Biochemist: How does a small helical protein grip a surface made largely of aliphatic and aromatic side chains, where shape matters more than charge? That is the problem posed by YybR, a putative HTH-type transcriptional regulator.

The target sequence is: MHSKKFTQKSHQNQVEEPIRDIICPMSDTICTISKSWTLLILWHLKVGKKRFNKIIEELGNISPKTLTKRLRELEDHGLVDRKRFNEIPPRVEYSLNQKGVELIKCFKYLDIWHSKWNYEK

The starting minibinder is: SKEKEKYREIFERLDKLFEKLVKQLPPEMQEEMRKMRDEITKEGKEEATVAGILAYVMFIREVAKLINQ

Predicted structure:
Amino acid sequence: MHSKKFTQKSHQNQVEEPIRDIICPMSDTICTISKSWTLLILWHLKVGKKRFNKIIEELGNISPKTLTKRLRELEDHGLVDRKRFNEIPPRVEYSLNQKGVELIKCFKYLDIWHSKWNYEK
Amino acid sequence: SKEKEKYREIFERLDKLFEKLVKQLPPEMQEEMRKMRDEITKEGKEEATVAGILAYVMFIREVAKLINQ
């Protein structure tokens, strides 16, 4: 009857709900891009192009269906390019385009934070 | 412009959320977190940019992860 997991679950909702309530009424575009997985994908593409399965490996618990949706949203907003190579088997790579590279320049302090505080978990 | 005023309001509301979160950290971490917040958001607040808002959202999530450790 001791549910520490229940308390921690409620605490997580206290962050995501306020973020959504602040942003989504004011801008549909920022609402779409600001989702947690979407921002993490941008951050992981900062170092260079990656295949779909590499992105899944690096993010950990994201489902392929969710990753597909987030990558399409990033493509639709002009931040990520998808390149298909006509090979056997086919190879698909994702990368930040020029607009995406400009967007993530403001994330430089998060790189310092991540290396100091071991963000991977 | 109307868009920039909207973005400034978003920054103000994110500041209030950040302060609620940072106060839950050990006192010795709070000043460092505020310094990092200021550095991350300075350009975005001055120019009222989408990129600045996104960086702030990402940083707020990092602070929340520290609270849960």
């Amino acid at each position: 009857m001791h549910s520490k997991k229940f308390t921690q679950k409620s605490h997580q909702n206290q962050v995501e709900e306020p973020i959504r309530d602040i942003i989504c009424p004011m801008s549909d575009t920022i609402c779409t891009i600001s989702k947690s997985w979407t921002l993490l994908i941008l951050w992981h593409l900062k170092v260079g192009k990656k295949r779909f399965n590499k992105i899944i490996e690096e993010l950990g618990n994201i489902s392929p269906k969710t990753l597909t949706k987030r990558l399409r949203e990033l493509e639709d907003h002009g931040l990520v390019d998808r390149k298909r190579f006509n090979e056997i088997p086919p190879r698909v790579e994702y990368s930040l385009n020029q607009k995406g590279v400009e967007l993530i320049k403001c994330f430089k302090y998060l790189d310092i934070w991540h290396s100091k505080w071991n963000y991977e978990k | 412009s109307k868009e920039k005023e909207k973005y400034r309001e978003i920054f103000e509301r994110l500041d209030k959320l950040f302060e609620k979160l940072v106060k839950q950290l050990p006192p010795e971490m709070q000043e460092e977190m505020r310094k990092m917040r200021d550095e991350i958001t300075k350009e975005g607040k001055e120019e009222a940019t989408v990129a600045g808002i996104l960086a702030y959202v990402m940083f707020i999530r990092e602070v929340a992860k520290l609270i849960n450790q």

Structural biologist: Every structure and binding effect here is a computer prediction, with nothing measured. The binder has three helices. Helix 1 lies along the target's I22, M26 and I30, helix 2 meets its Y109 and W113, and helix 3 covers a hydrophobic patch around its L39 and L110.

Biochemist: Changes are in binder numbering, and each mutant is built on and compared with the best design so far. What does L54→M do?

Structural biologist: It is computed to be unfavorable. In helix 3, methionine reaches the same target residues as leucine: I33, S34, L39 and L103. A hydrogen bond from binder N68 to target H11 disappears, but the local contacts offer no explanation.

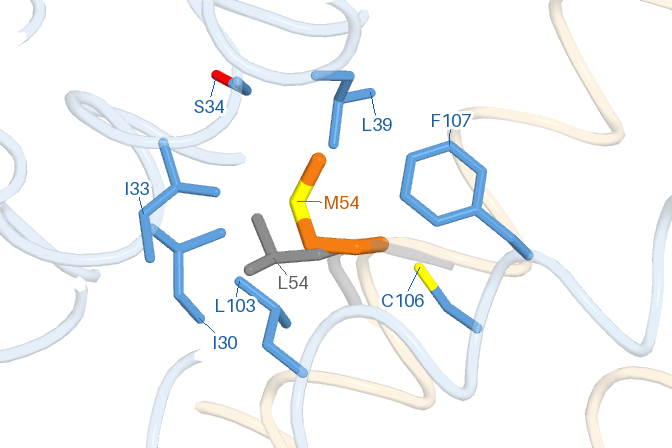
L54→M near target I33, S34, L39 and L103, with the old side chain gray, the new one orange and target residues blue. Each close-up shows one of several predicted models, with close polar atoms joined by dashes; some don't hold up in repeat predictions, and the text doesn't count them.

Biochemist: What about R13→M, L14→F and K65→W?

Structural biologist: They are expected to hurt badly, and the mutant cannot be placed reliably on the target. R13 and L14 both lay against target I22, while K65 had no lasting partner. Phenylalanine may crowd that spot, but the changes cannot be separated.

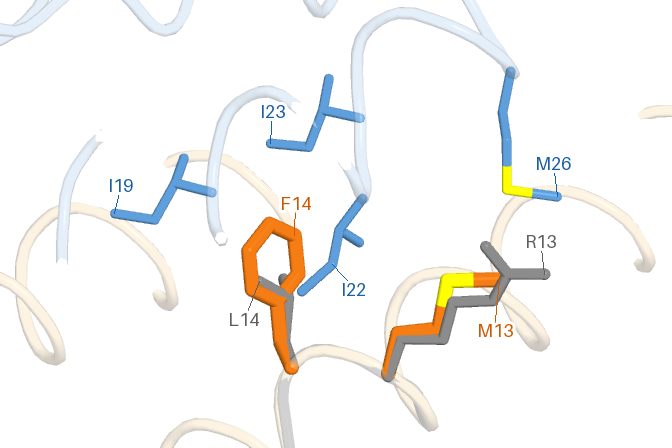
R13→M and L14→F, laid onto the earlier pose, near target I19, I22, I23 and M26.

Biochemist: And Y7→E, L17→G and A55→S?

Structural biologist: This set is computed to be strongly unfavorable, again without a trustworthy binding geometry. Y7 covered target I30, L17 covered P18 and I22, and A55 met C106. Each replacement removes nonpolar surface or adds polarity, which probably suits these greasy partners poorly.

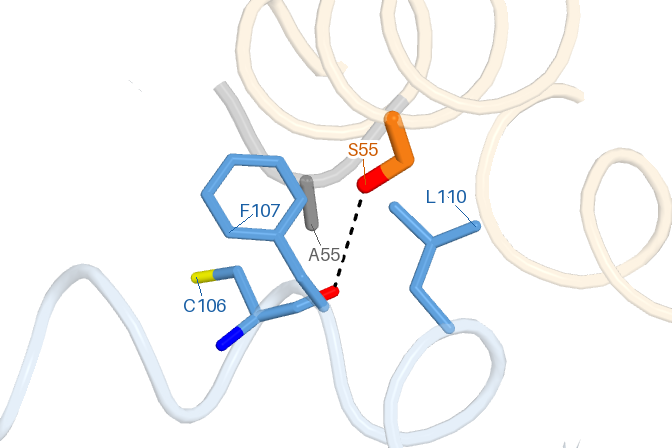
A55→S beside target C106, F107 and L110.

Biochemist: How do Y7→F, M36→A, A51→P and L66→I fare?

Structural biologist: Together they are expected to help, and all four are carried forward. F7 keeps target I30, and A36 keeps W113. In helix 3, P51 adds C106 to its L103 contact, and I66 adds W117 to W113. Binder E62 also gains target H114, though N68 loses its hydrogen bond. Broader nonpolar coverage is a plausible reason, but no single change can take the credit.

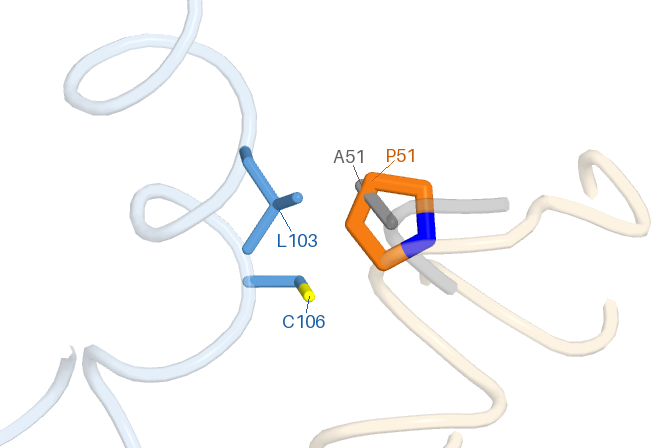
A51→P beside target L103 and C106.

Biochemist: What happens with L54→I?

Structural biologist: The swap is expected to hurt. Isoleucine trades target L103 for C106, while binder P51 loses C106. Since methionine also falls short, leucine's particular shape seems to matter beyond its hydrophobicity.

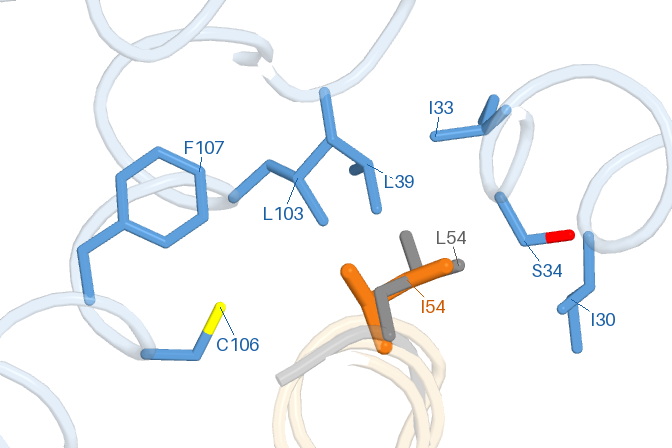
L54→I among target I33, S34, L39, L103 and C106.

Biochemist: Take E39→R, P51→D and A55→I.

Structural biologist: That mutant is computed to be highly unfavorable. R39 gives up target Y109, D51 only grazes L103 and C106, and I55 keeps C106 but loses the F107 contact that alanine had. A carboxylate against nonpolar residues is one likely cost; isoleucine's bulk may be another.

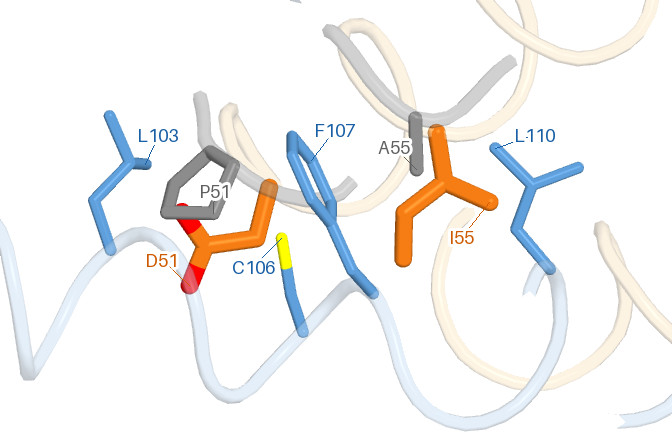
A55→I and P51→D near target L103, C106, F107 and L110.

Biochemist: What does I67→W do near the binder's C-terminus?

Structural biologist: It is computed to be about neutral, so I67 stays. Tryptophan reaches target H11, where isoleucine had no consistent contact. Elsewhere gains and losses may cancel: binder E43 forms a salt bridge with target K108, for instance, while binder L54 loses target I33.

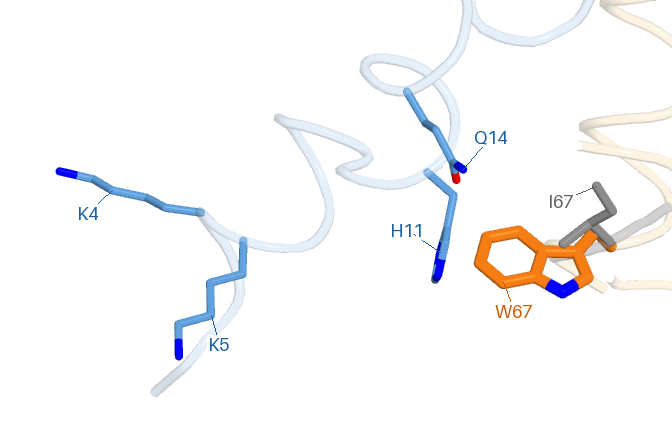
I67→W near target H11 and Q14.

Biochemist: And R13→K, Q24→E, A36→I and I40→L?

Structural biologist: The combination is expected to hurt. K13 and L40 retain their partners, but E24 loses glutamine's hydrogen bond to target Q14. I36 reaches target W117 as binder I66 lets go of it, so the extra bulk in helix 2 may simply displace another contact.

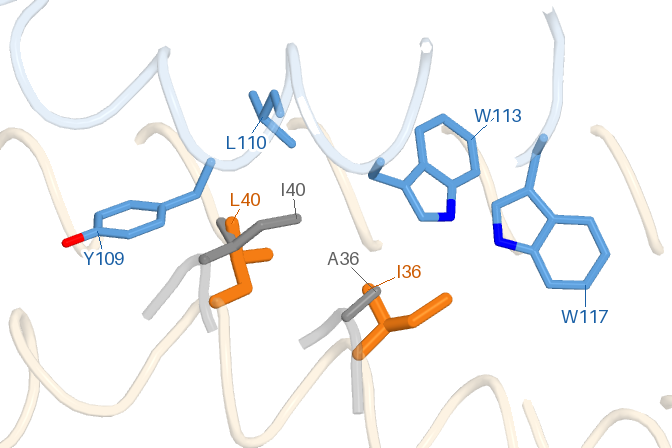
I40→L and A36→I against target Y109, L110, W113 and W117.

Biochemist: What about the aromatics L21→W, Q24→Y and E62→Y?

Structural biologist: They are computed to be unfavorable. W21 meets target V15 just as leucine did, Y24 loses the bond to Q14, and Y62 keeps W113 but drops H114. The rings find no new partners.

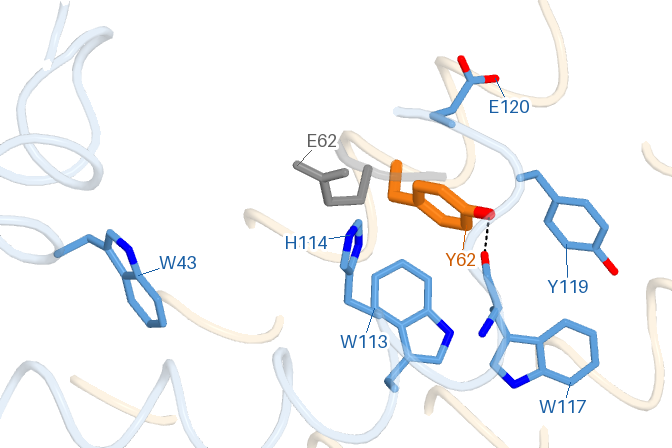
E62→Y near target W43, W113, H114 and W117.

Biochemist: How does L25→E turn out, in the loop after helix 1?

Structural biologist: It is expected to hurt. Neither side chain holds on to the target, so the effect is probably indirect. Neighboring Q24 loses its hydrogen bond to target Q14, perhaps because the loop shifts.

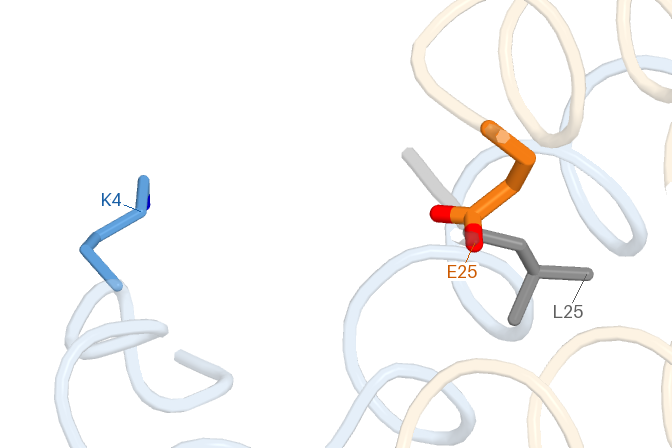
L25→E with target K4.

Biochemist: And A55→V?

Structural biologist: This change is computed to be favorable, and it joins the best design so far. Valine keeps target C106 and F107 and adds L110. Its two extra methyl groups appear to fill a small hydrophobic space. The serine and isoleucine mutants fit that reading, though both carried other changes.

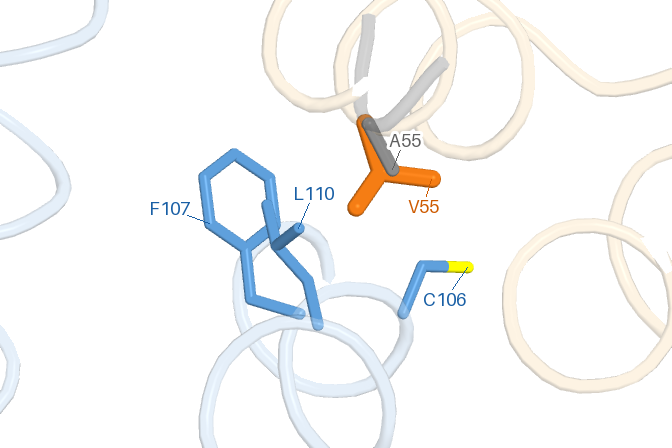
A55→V against target C106, F107 and L110.

Biochemist: What does Q24→K do alone?

Structural biologist: It is expected to make little difference and is not adopted. At the end of helix 1, lysine hydrogen-bonds to target Q14 just as glutamine does.

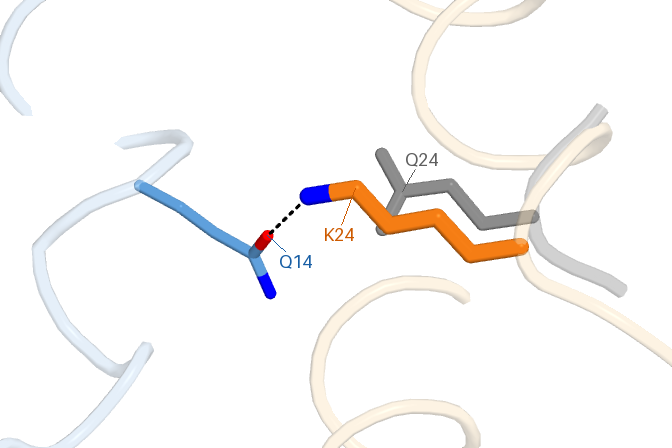
Q24→K beside target Q14.

Biochemist: And Q24→K together with E43→P and I60→L?

Structural biologist: The trio is expected to help, and all three are kept. P43 in helix 2 rests against target Y109, where glutamate had no stable contact. L60 merely brushes V15 and I19, and K24 now only skims Q14. Proline against an aromatic ring is an appealing explanation, but it is never tested alone.

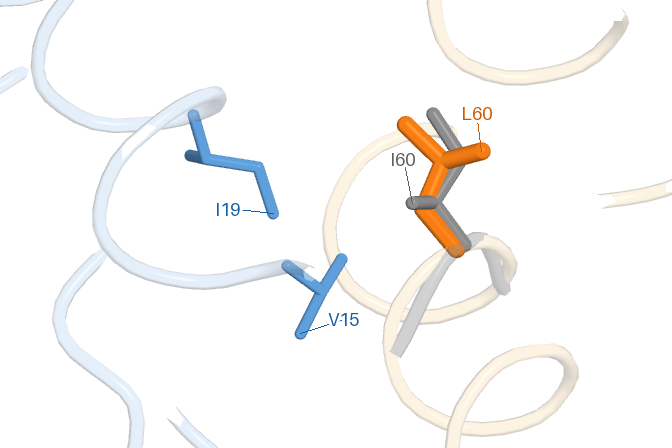
I60→L near target V15 and I19.

Biochemist: What comes of F59→Y, E62→D and I66→G?

Structural biologist: They are computed to be very unfavorable. Y59 loses target L110 and W113, the shorter D62 loses W113 and the hydrogen bond to H114, and G66 has no side chain to offer W113 or W117. Binder M29, E32 and M33 also leave these tryptophans, suggesting that the whole cluster loosens.

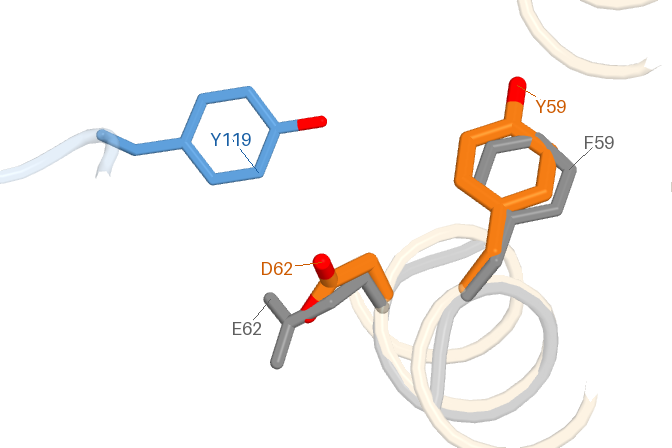
E62→D and F59→Y, with the old binder laid onto the new pose and target Y119 drawn.

Biochemist: How about E9→K, D38→E, V55→A and L60→I?

Structural biologist: The net effect is computed to be roughly neutral, and the best design so far stands. K9 leaves target M26, A55 gives up L110, and positions 38 and 60 engage little either way. Binder L21, P51 and L54 gain contacts that may compensate, so valine's advantage seems to depend on context.

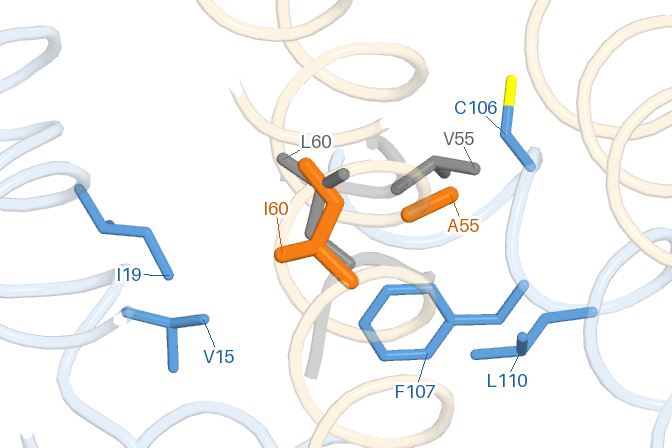
V55→A and L60→I with target V15, I19, C106, F107 and L110.

Biochemist: And E9→K and L60→I with A36→L and I40→L?

Structural biologist: This mutant is expected to hurt considerably. L36 adds target W117, but L40 only glances off Y109, whereas isoleucine covered Y109, L110 and W113. Binder V55, R61 and E62 lose contacts too. The other two changes were tolerated in the previous mutant, so suspicion falls on the helix 2 pair.

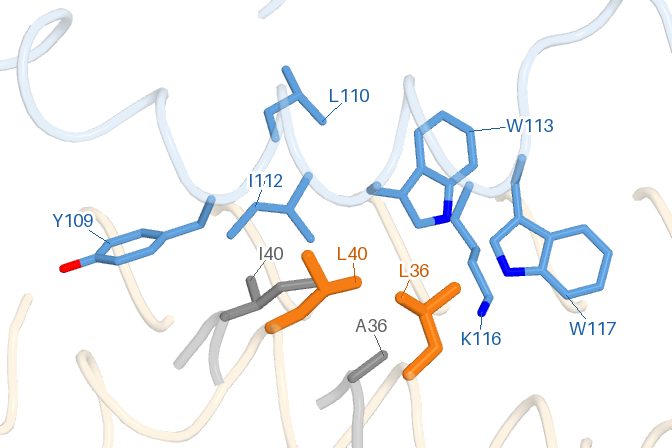
I40→L and A36→L near target Y109, L110, W113 and W117.

Biochemist: What about R13→M, I53→Y and A64→W?

Structural biologist: They are computed to be severely unfavorable, leaving no dependable model of the complex. The original residues met target I22, I30 and V15, respectively. Large rings may not fit at 53 and 64, although R13→M also appeared in an earlier mutant that could not be placed.

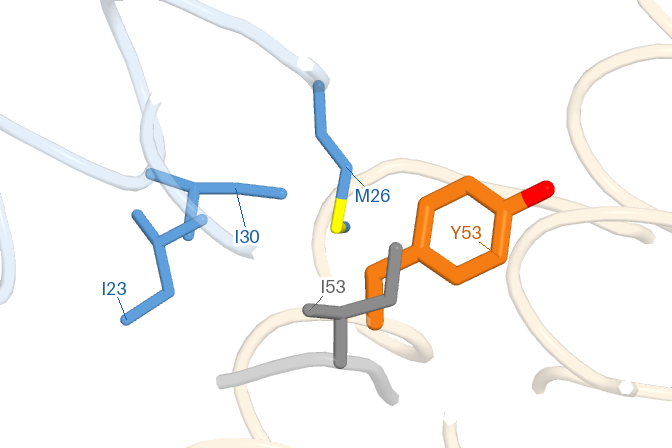
I53→Y near target I23, M26 and I30.

Biochemist: Which design is best overall?

Structural biologist: The one carrying Y7→F, Q24→K, M36→A, E43→P, A51→P, A55→V, I60→L and L66→I. It is predicted to bind far better than the start, with a confidently modelled interface.

Its sequence is: SKEKEKFREIFERLDKLFEKLVKKLPPEMQEEMRKARDEITKPGKEEATVPGILVYVMFLREVAKIINQ

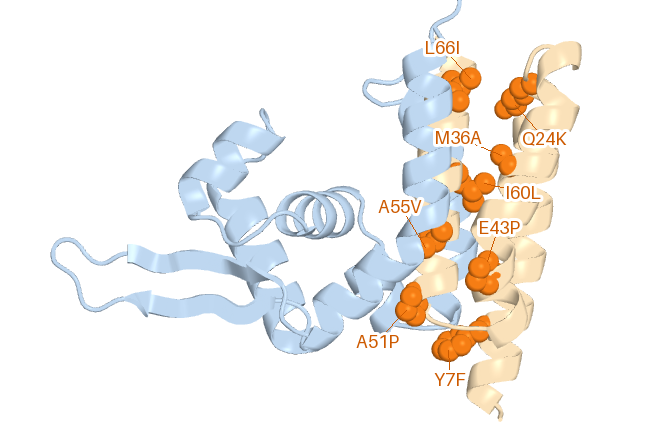
The final complex, with the target pale blue, the binder pale orange and side chains that differ from the start as orange spheres.

Biochemist: So what does this target want from a binder?

Structural biologist: The predictions favor closely fitted nonpolar side chains. Binder helix 3 supplies the core: P51, L54, V55 and M58 cover the patch formed by target I33, L39, L103, C106 and F107. Leucine is preferred at 54, and a small hydrophobe at 55. Binder A36, I40, F59 and I66 gather around target W113, with P43 on Y109. In helix 1, binder F7, I10, L14 and L17 cover the stretch from target P18 to I30. Long charged side chains supply the polar links, binder R61 to target E16 and binder E62 to target H114.

The predictions argue against putting charge or glycine into the nonpolar contacts, disturbing L25, or enlarging position 36 while replacing I40, though much of that evidence comes from combined changes. Added aromatic bulk brings no predicted gain in any mutant here.